The target is UgpC, the ATP-binding protein of an sn-glycerol-3-phosphate importer from Actinomycetes: MAQIKLTDVGKRYANKGDDFAVRGVSYTVEDKEFVSLLGPSGCGKSTTLNMIAGLESVSEGTIEIDGVSVETLEPHKRDLAFVFQDYALYPHLSVYENIAFGMRMRRMPKAEIATRVREAAEQLGLVEQLRKRPRALSGGQRQRVALARAIARRPGVLLYDEPLSNLDALLRDRTRAELKLLHNEIGATSIYVTHDQEEAMSLSHKIAVMSRGRLEQYGSPEEIYSRPATEFVAGFVGKPRMNLFTAEPLERGLVAVPGTGLKVDLELMEFREKIRIGLRPSECHVVSASEEAAAGRVAVIEPLGAYSDVIVDIGGGELFVARESGFPEVRVGDHVTIDLRDAVRHVFDIETGLRCG

The starting design is an 84-residue minibinder: MDEEEILRELAKEEGLSEEEFDIFMKVFNKSDIGEDDDNDFDMVYVVIYFKVKKRFGITDPEEVQEIVEKQMMVLMKFIKYLEE

Here is the predicted structure of the unmutated complex.
């Protein structure tokens, strides 16, 4: 059982005065939950992971693992395993010996070591590589050895620091699916740092979206995608990026994006001041229109196979993206309007960025 | 006789610089290696890896690994010494 609870966690580096790399971070990772920390470079996600691991000290707040405060414990006392993108293997040791290393140094009985190494190797498809040295392996196989080393210890907590960032796209997709299956099998409470939203969305029970050292939102992939709590989350999560504009009230329940051909019916919502509106490309559709009725003109079409991204110049220096199924009938230069009937309206306060409604 | 003196001789055998040995001793002194069978040597590796990468500003993982491997060999030899 390994619940992880962060309470008002913060990190300040002495050489940077009172600037916090992380501040006010609170959330709970339940036992056996897979949680991603997601955000841009420098947002505090790796610092947060390192504080949980004990690789960085905690300046404020507490970190509890299974109800026990761990912020003063050395990393090797926290009963956790750590996998990171440049985790290197012992090149002079076989795959077997790499996986067995820590257990052998602890003088675990040889029969138990063999059992654990075999189990981890089977889970990660390494049985036929056990006698090989790391240099005889592909990059993906070396990654799997690092994972096998971590899980052979049967940790209650498993920490990942951008473990797939060095893999090409195809291998990344395959390894991501394998990680999800592995998590279900081993059931270790997991925290996974990534800047890749596909990794976070596909792997996680919950996502902690971070920006500028602070927690923007903590929730399930569905909550993060469907009800972003801030404009930052709305723009950061989802492909293509959410269309986000400043809009002004035009008339009852209608707003306009100044200098453009875009007008948006907010349905039952009414606002008296400028707002930020968001519309997901996948919920928007491009429709041919006369020049007089058009919201804009098609500027670019990016066919991607199962769908195409249609980029519309709506005037005022603004572009609008709609993701269409298949290959669209519109062509570059066509006058179009944007059908929003299936689009959820996301509204954020212009000063705070907080979700309205 | 003295644990630090033994470790320093092992470090000389493995070719550790004074800075590399300083990192090793800081990690070793905060661990219960040799006193307790429940030490997590895989996490000791991670701690040393992190400190080496940070201290020397190395971005190439194989370069970091070469340094860390020498330090882990010192540790392995020390544990073997304690067994005899």
């Amino acid at each position: 059982m390994a619940q992880i609870k962060l309470t008002d966690v913060g990190k300040r580096y002495a050489n940077k005065g009172d600037d916090f790399a992380v501040r006010g971070v609170s959330y709970t990772v339940e036992d056996k939950e897979f949680v991603s920390l997601l955000g841009p470079s420098g947002c505090g996600k790796s610092t947060t992971l390192n504080m949980i691991a004990g690789l960085e000290s905690v300046s404020e707040g507490t970190i509890e693992i299974d109800g026990v405060s761990v912020e003063t414990l050395e990393p090797h006392k926290r009963d956790l395993a750590f996998v990171f993108q440049d985790y290197a293997l012992y090149p002079h040791l076989s795959v077997y010996e790499n996986i067995a290393f820590g257990m052998r140094m602890r003088r675990m009985p040889k029969a138990e070591i063999a059992t654990r190494v075999r189990e981890a190797a089977e889970q990660l498809g390494l049985v036929e590589q056990l006698r090989k040295r790391p240099r005889a392996l592909s990059g993906g196989q070396r990654q799997r050895v690092a994972l096998a080393r971590a899980i052979a210890r049967r940790p209650g907590v498993l920490l990942y620091d951008e473990p797939l960032s060095n893999l090409d796209a195809l291998l990344r997709d395959r390894t991501r699916a394998e990680l999800k299956l592995l998590h279900n099998e081993i059931g270790a409470t997991s925290i996974y740092v990534t800047h890749d939203q596909e990794e976070a969305m596909s792997l996680s029970h919950k996502i902690a979206v971070m920006s500028r050292g602070r927690l923007e939102q903590y929730g399930s992939p569905e909550e993060i995608y469907s009800r972003p709590a801030t404009e930052f989350v709305a723009g950061f999560v989802g492909k293509p990026r959410m269309n986000l504009f400043t809009a002004e009230p035009l008339e009852r329940g209608l707003v306009a994006v100044p200098g453009t051909g875009l007008k948006v019916d907010l349905e039952l919502m009414e606002f008296r001041e400028k707002i930020r509106i968001g519309l997901r490309p996948s919920e928007c559709h491009v429709v041919s229109a006369s020049e007089e009725a058009a919201a804009g003109r098609v500027a670019v079409i990016e066919p991607l196979g199962a769908y195409s991204d249609v980029i519309v110049d709506i005037g005022g220096g603004e572009l609008f993206v709609a993701r269409e199924s298949g290959f669209p009938e519109v062509r570059v230069g066509d006058h179009v309007t944007i059908d929003l009937r299936d689009a959820v309206r996301h509204v954020f306060d212009i000063e705070t960025g907080l979700r309205c409604g | 006789m003295d644990e630090e003196e033994i470790l320093r001789e092992l470090a000389k055998e493995e070719g550790l610089s004074e800075e590399e040995f300083d990192i090793f001793m800081k990690v070793f002194n905060k661990s219960d290696i040799g006193e307790d069978d429940d030490n997590d040597f895989d996490m000791v590796y991670v701690v040393i890896y992190f400190k080496v990468k940070k201290r020397f500003g190395i971005t190439d993982p194989e370069e970091v690994q070469e340094i860390v491997e020498k330090q882990m060999m010192v540790l392995m030899k020390f544990i073997k010494y304690l067994e005899e």

The site on the target has a hydrophobic patch made of L55, F82 and F84, a loop running from D86 to L93, and a helix carrying F101 and M105. The target's K77, R106, R107, R149 and R153 add positive charge. The binder meets this surface mainly with its third and fourth helices.

All structures and outcomes here are computed predictions, with no experiments behind them. Each variant is made from, and compared with, the best design so far, called the baseline.

## M73L

If we make M73L in the binder, do we lose affinity? No, predicted affinity is about the same. M73, on the fourth helix, only grazes the target's H92, and leucine finds no lasting partner. The methionine probably contributes little in this design, leaving little to lose. The starting design remains the baseline.

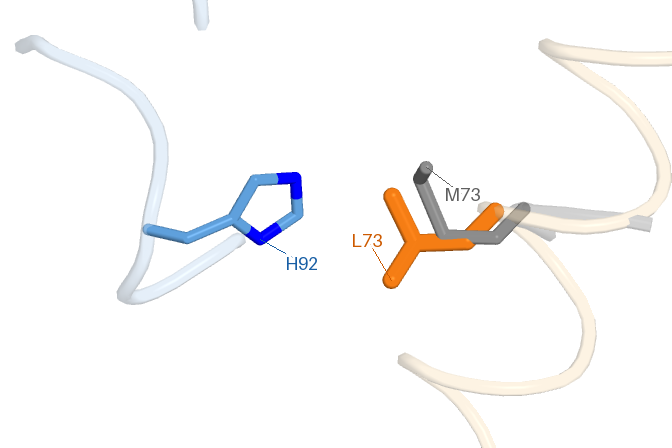
M73L beside the target's H92, with the old side chain gray, the new one orange and the target's residue blue. In every panel, a dashed line is a polar contact in that particular model; a bond that most other predictions lack is treated as absent in the text.

## D40Y and V46R

True or false: D40Y with V46R would cost the binder some of its binding. True, and the predicted loss is large. In the baseline, the binder's loop residue D40 lies against the target's H76 and forms a salt bridge with R153. V46, on the third helix, nestles among the target's L55, F82 and F84.

The variant cannot be placed reliably on the target, so its contacts are unknown. Removing a salt bridge and forcing a long, charged side chain into a hydrophobic patch could each do harm. Neither replacement is kept.

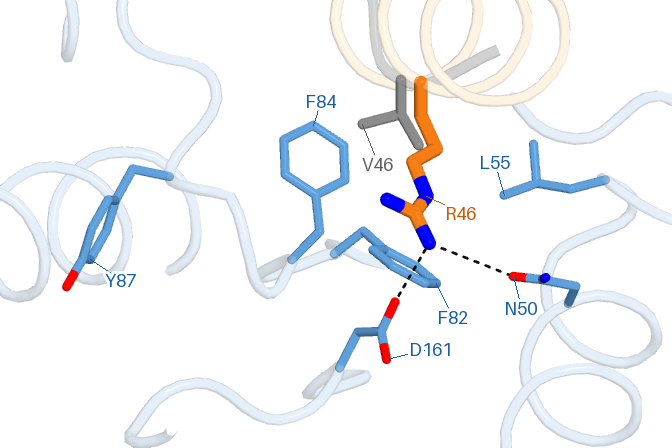
V46R with the target's L55, F82 and F84 and their neighbours.

## Y49H

Is Y49H beneficial, detrimental or neutral? It is predicted to be beneficial. Y49, on the binder's third helix, rests against the target's F84 and D86 and hydrogen-bonds to D86. The smaller histidine ring keeps only the F84 contact, and the binder's E69 also loses its hold on the target's H92. These contacts do not explain the gain. Y49H enters the baseline.

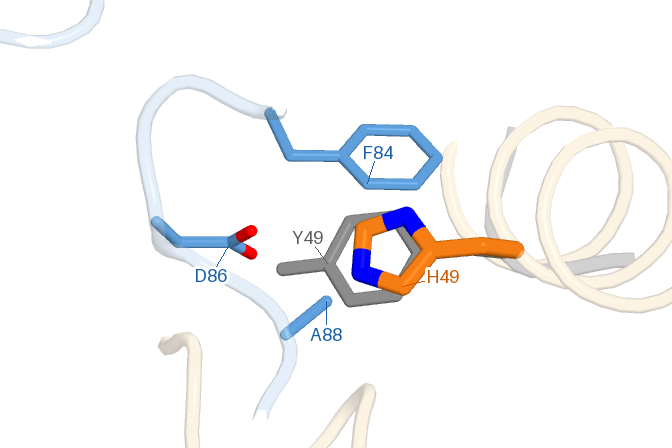
Y49H with the target's F84, D86 and A88.

## Q65N

If we make Q65N, do we lose affinity? No, we are predicted to gain it. Q65, on the binder's fourth helix, touches the target's A88 and L89 and hydrogen-bonds to the L89 backbone. Asparagine, one carbon shorter, sits against A88 and P91.

Nearby, the binder's Y45 and E69 gain hydrogen bonds to the target's backbone at L89 and H92 respectively, and its E66 meets P91. The shorter amide may let both helices settle better against this loop. Q65N is carried forward.

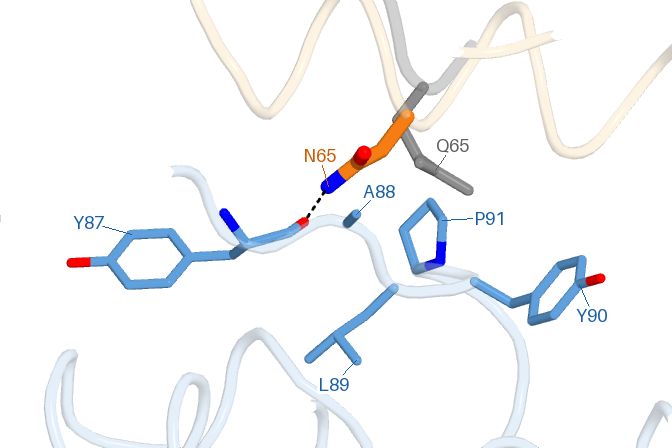
Q65N along the target's loop from Y87 to P91.

## D36Y and E83R

True or false: D36Y with E83R would weaken binding. False; predicted binding is retained. The binder's loop residue D36 gives up a salt bridge with the target's K77, and tyrosine merely brushes R107. On the fourth helix, E83R replaces a salt bridge to the target's R107 with a like-charge contact, but adds a hydrogen bond to the M105 backbone.

The bridges may be dispensable, or new contacts may compensate, including those of the binder's M73 and M76 with the target's Y90 and F101. The baseline is unchanged.

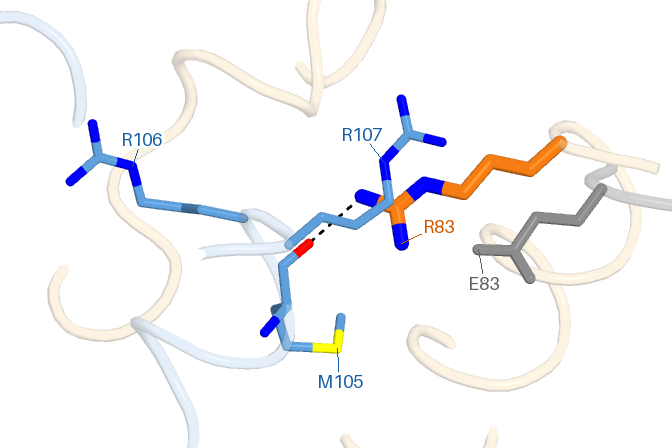
E83R with the target's M105, R106 and R107.

## E66V and E69Q

Which word fits E66V with E69Q: beneficial, detrimental or neutral? Detrimental, by prediction. Both glutamates sit on the binder's fourth helix. E66 touches the target's P91, while E69 lies along Y90, P91 and H92, hydrogen-bonding to both the backbone and side chain of H92.

Valine makes no steady contact, and glutamine keeps Y90 but bonds to the L89 backbone, which the binder's Y45 releases. A looser grip around P91 and H92 is a plausible cause, though the two effects cannot be separated. The pair is dropped.

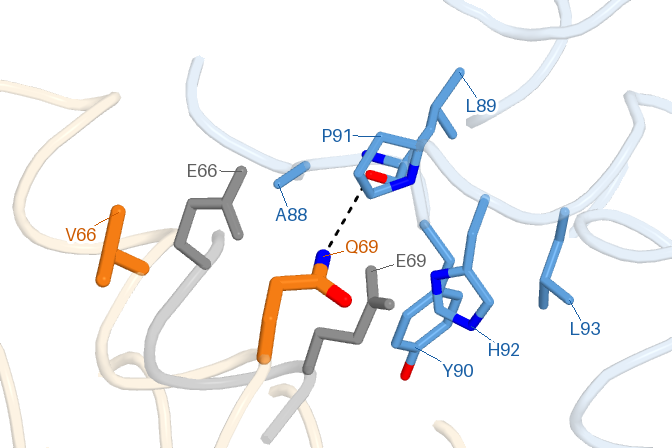
E66V and E69Q beside the target's loop from A88 to L93.

## E69D

If we make E69D, do we lose affinity? Yes, predicted affinity falls. Aspartate keeps the charge but scarcely reaches the target's Y90 and P91, and the hydrogen bonds to H92 disappear. The binder's N65 and E66 also come away from P91. This suggests that position 69 needs glutamate's reach, and that charge alone is insufficient. The baseline keeps E69.

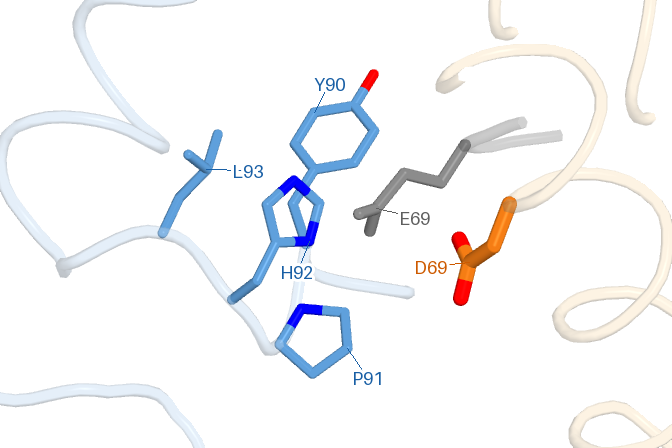
E69D with the target's Y90, P91, H92 and L93.

## E69D and E83K

True or false: E69D with E83K would cost some binding. True; modelled binding drops sharply. Here the binder's D69 touches the target's P91 and hydrogen-bonds to H92, but lacks glutamate's contacts with Y90 and the H92 backbone. K83 puts a positive charge beside the target's R107, where E83 makes a salt bridge.

The pair fares worse than E69D alone, so E83K appears to add harm in this setting. Repulsion is at most a partial explanation, since arginine at 83 is tolerated alongside D36Y. Neither replacement is kept.

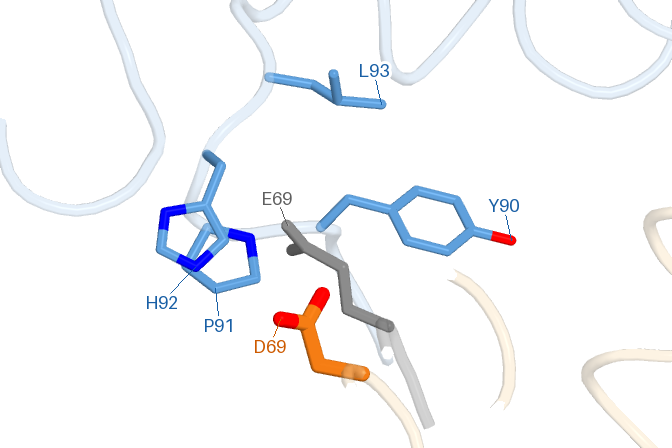
E69D in this double variant, beside the target's Y90 through L93.

## K80D

Is K80D beneficial, detrimental or neutral? The prediction is neutral. Neither lysine nor aspartate at this position on the binder's fourth helix stays in contact with the target, which probably explains why reversing the charge matters so little. The baseline stands.

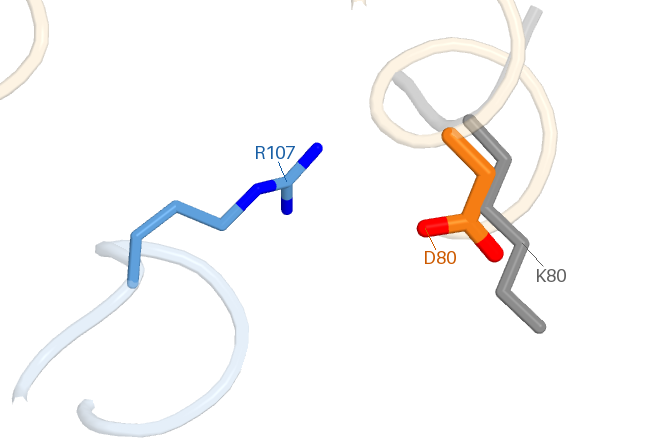
K80D with the target's R107.

## D40E and E66R

If we make D40E and E66R, do we lose affinity? Yes, computed affinity falls steeply. Glutamate at binder position 40 still touches the target's H76 but loses the salt bridge with R153, and arginine at 66 loses contact with P91. The binder's Y45 also shifts from the target's A88, L89 and Y90 toward Y87.

The bridge may depend on aspartate's shorter length, but either replacement could drive the loss. Both are dropped.

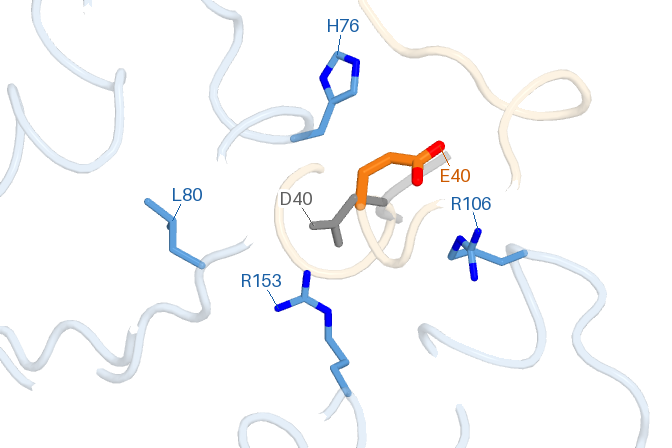
D40E with the target's H76, L80, R106 and R153.

## F50L and E69Q

True or false: F50L with E69Q would weaken binding. True, by a wide predicted margin. F50, on the binder's third helix, covers the target's L55 and E56, whereas leucine touches L55 and F84. Q69 again trades the target's P91 and H92 for the L89 backbone, and the binder's Y45 loses its hold on A88.

Both variants containing E69Q do poorly, which casts suspicion on it, though losing the broad aromatic ring at 50 may also matter. Neither is tested alone, and the baseline stays.

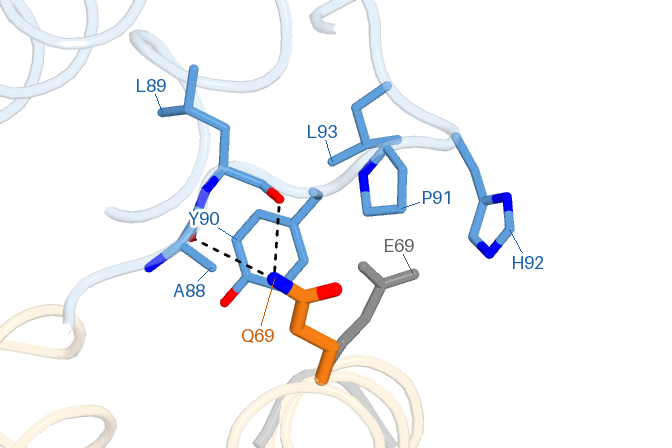
E69Q with the target's A88 through L93.

## F41Y and L75I

Is F41Y with L75I beneficial, detrimental or neutral? The pair is predicted to be beneficial. On the binder's third helix, Y41 keeps phenylalanine's contacts with the target's M105 and R106. On the fourth, I75 touches M105 more lightly than leucine does. Elsewhere, the binder's D32 and the backbone of its S31 gain hydrogen bonds to the target's H76.

A ring bearing a hydroxyl may suit this partly charged surface, or a small shift may improve the fit at H76. Neither replacement can take sole credit, and both join the baseline.

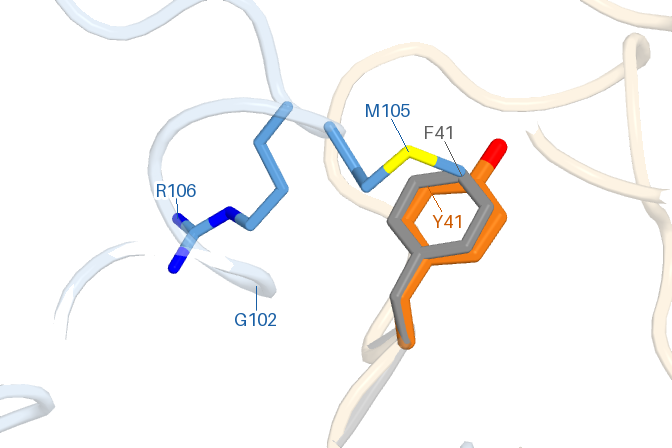
F41Y with the target's G102, M105 and R106.

## Y45D

If we make Y45D, do we lose affinity? Yes, affinity is expected to fall. Y45, on the binder's third helix, lies against the target's A88 and Y90 and hydrogen-bonds to the backbone of A88 and L89. Aspartate still touches Y90, hydrogen-bonds to it and gains a salt bridge with R149, but loses both backbone bonds. The new charge pair apparently cannot replace tyrosine's fit against the loop, and Y45 stays.

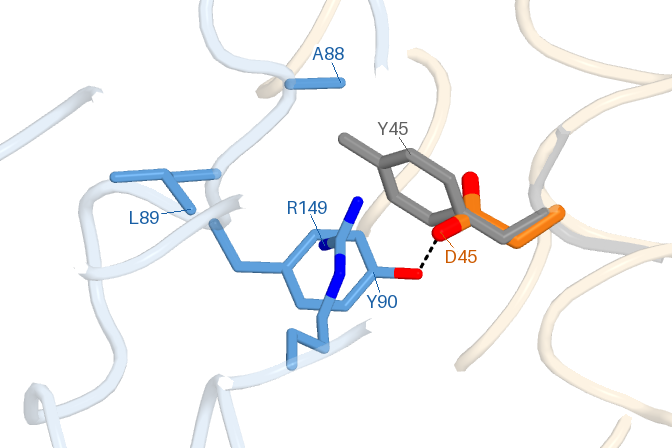
Y45D with the target's A88, L89, Y90 and R149.

## Which design comes out best?

The best design carries F41Y, Y49H, Q65N and L75I. Its interface is confidently modelled, and it is predicted to bind far better than the starting design: MDEEEILRELAKEEGLSEEEFDIFMKVFNKSDIGEDDDNDYDMVYVVIHFKVKKRFGITDPEEVNEIVEKQMMVIMKFIKYLEE

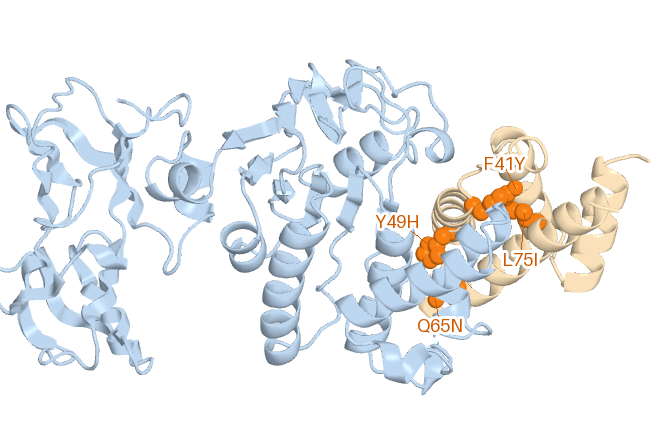
The final complex, with the target pale blue, the binder pale orange and the replaced side chains shown as orange spheres.

## What does this target want from a binder?

The predictions favor a close fit to the target's loop from A88 to H92. Single replacements give the clearest evidence, favoring tyrosine over aspartate at binder position 45, histidine over tyrosine at 49, asparagine over glutamine at 65 and glutamate over aspartate at 69.

Paired replacements more tentatively favor hydrophobic V46 and F50 at the target's L55 patch, D40 opposite its R153, E66 beside its P91, and Y41 with I75 near its M105. Binder positions 73 and 80 tolerate the replacements tried.

The predictions argue against shortening the binder's E69, exchanging its Y45 for a small acid and, less certainly, putting a large charged residue at 46. Although the site is rich in positive charge, keeping an acid or adding a salt bridge does not ensure good predicted binding when the fit to the loop is lost.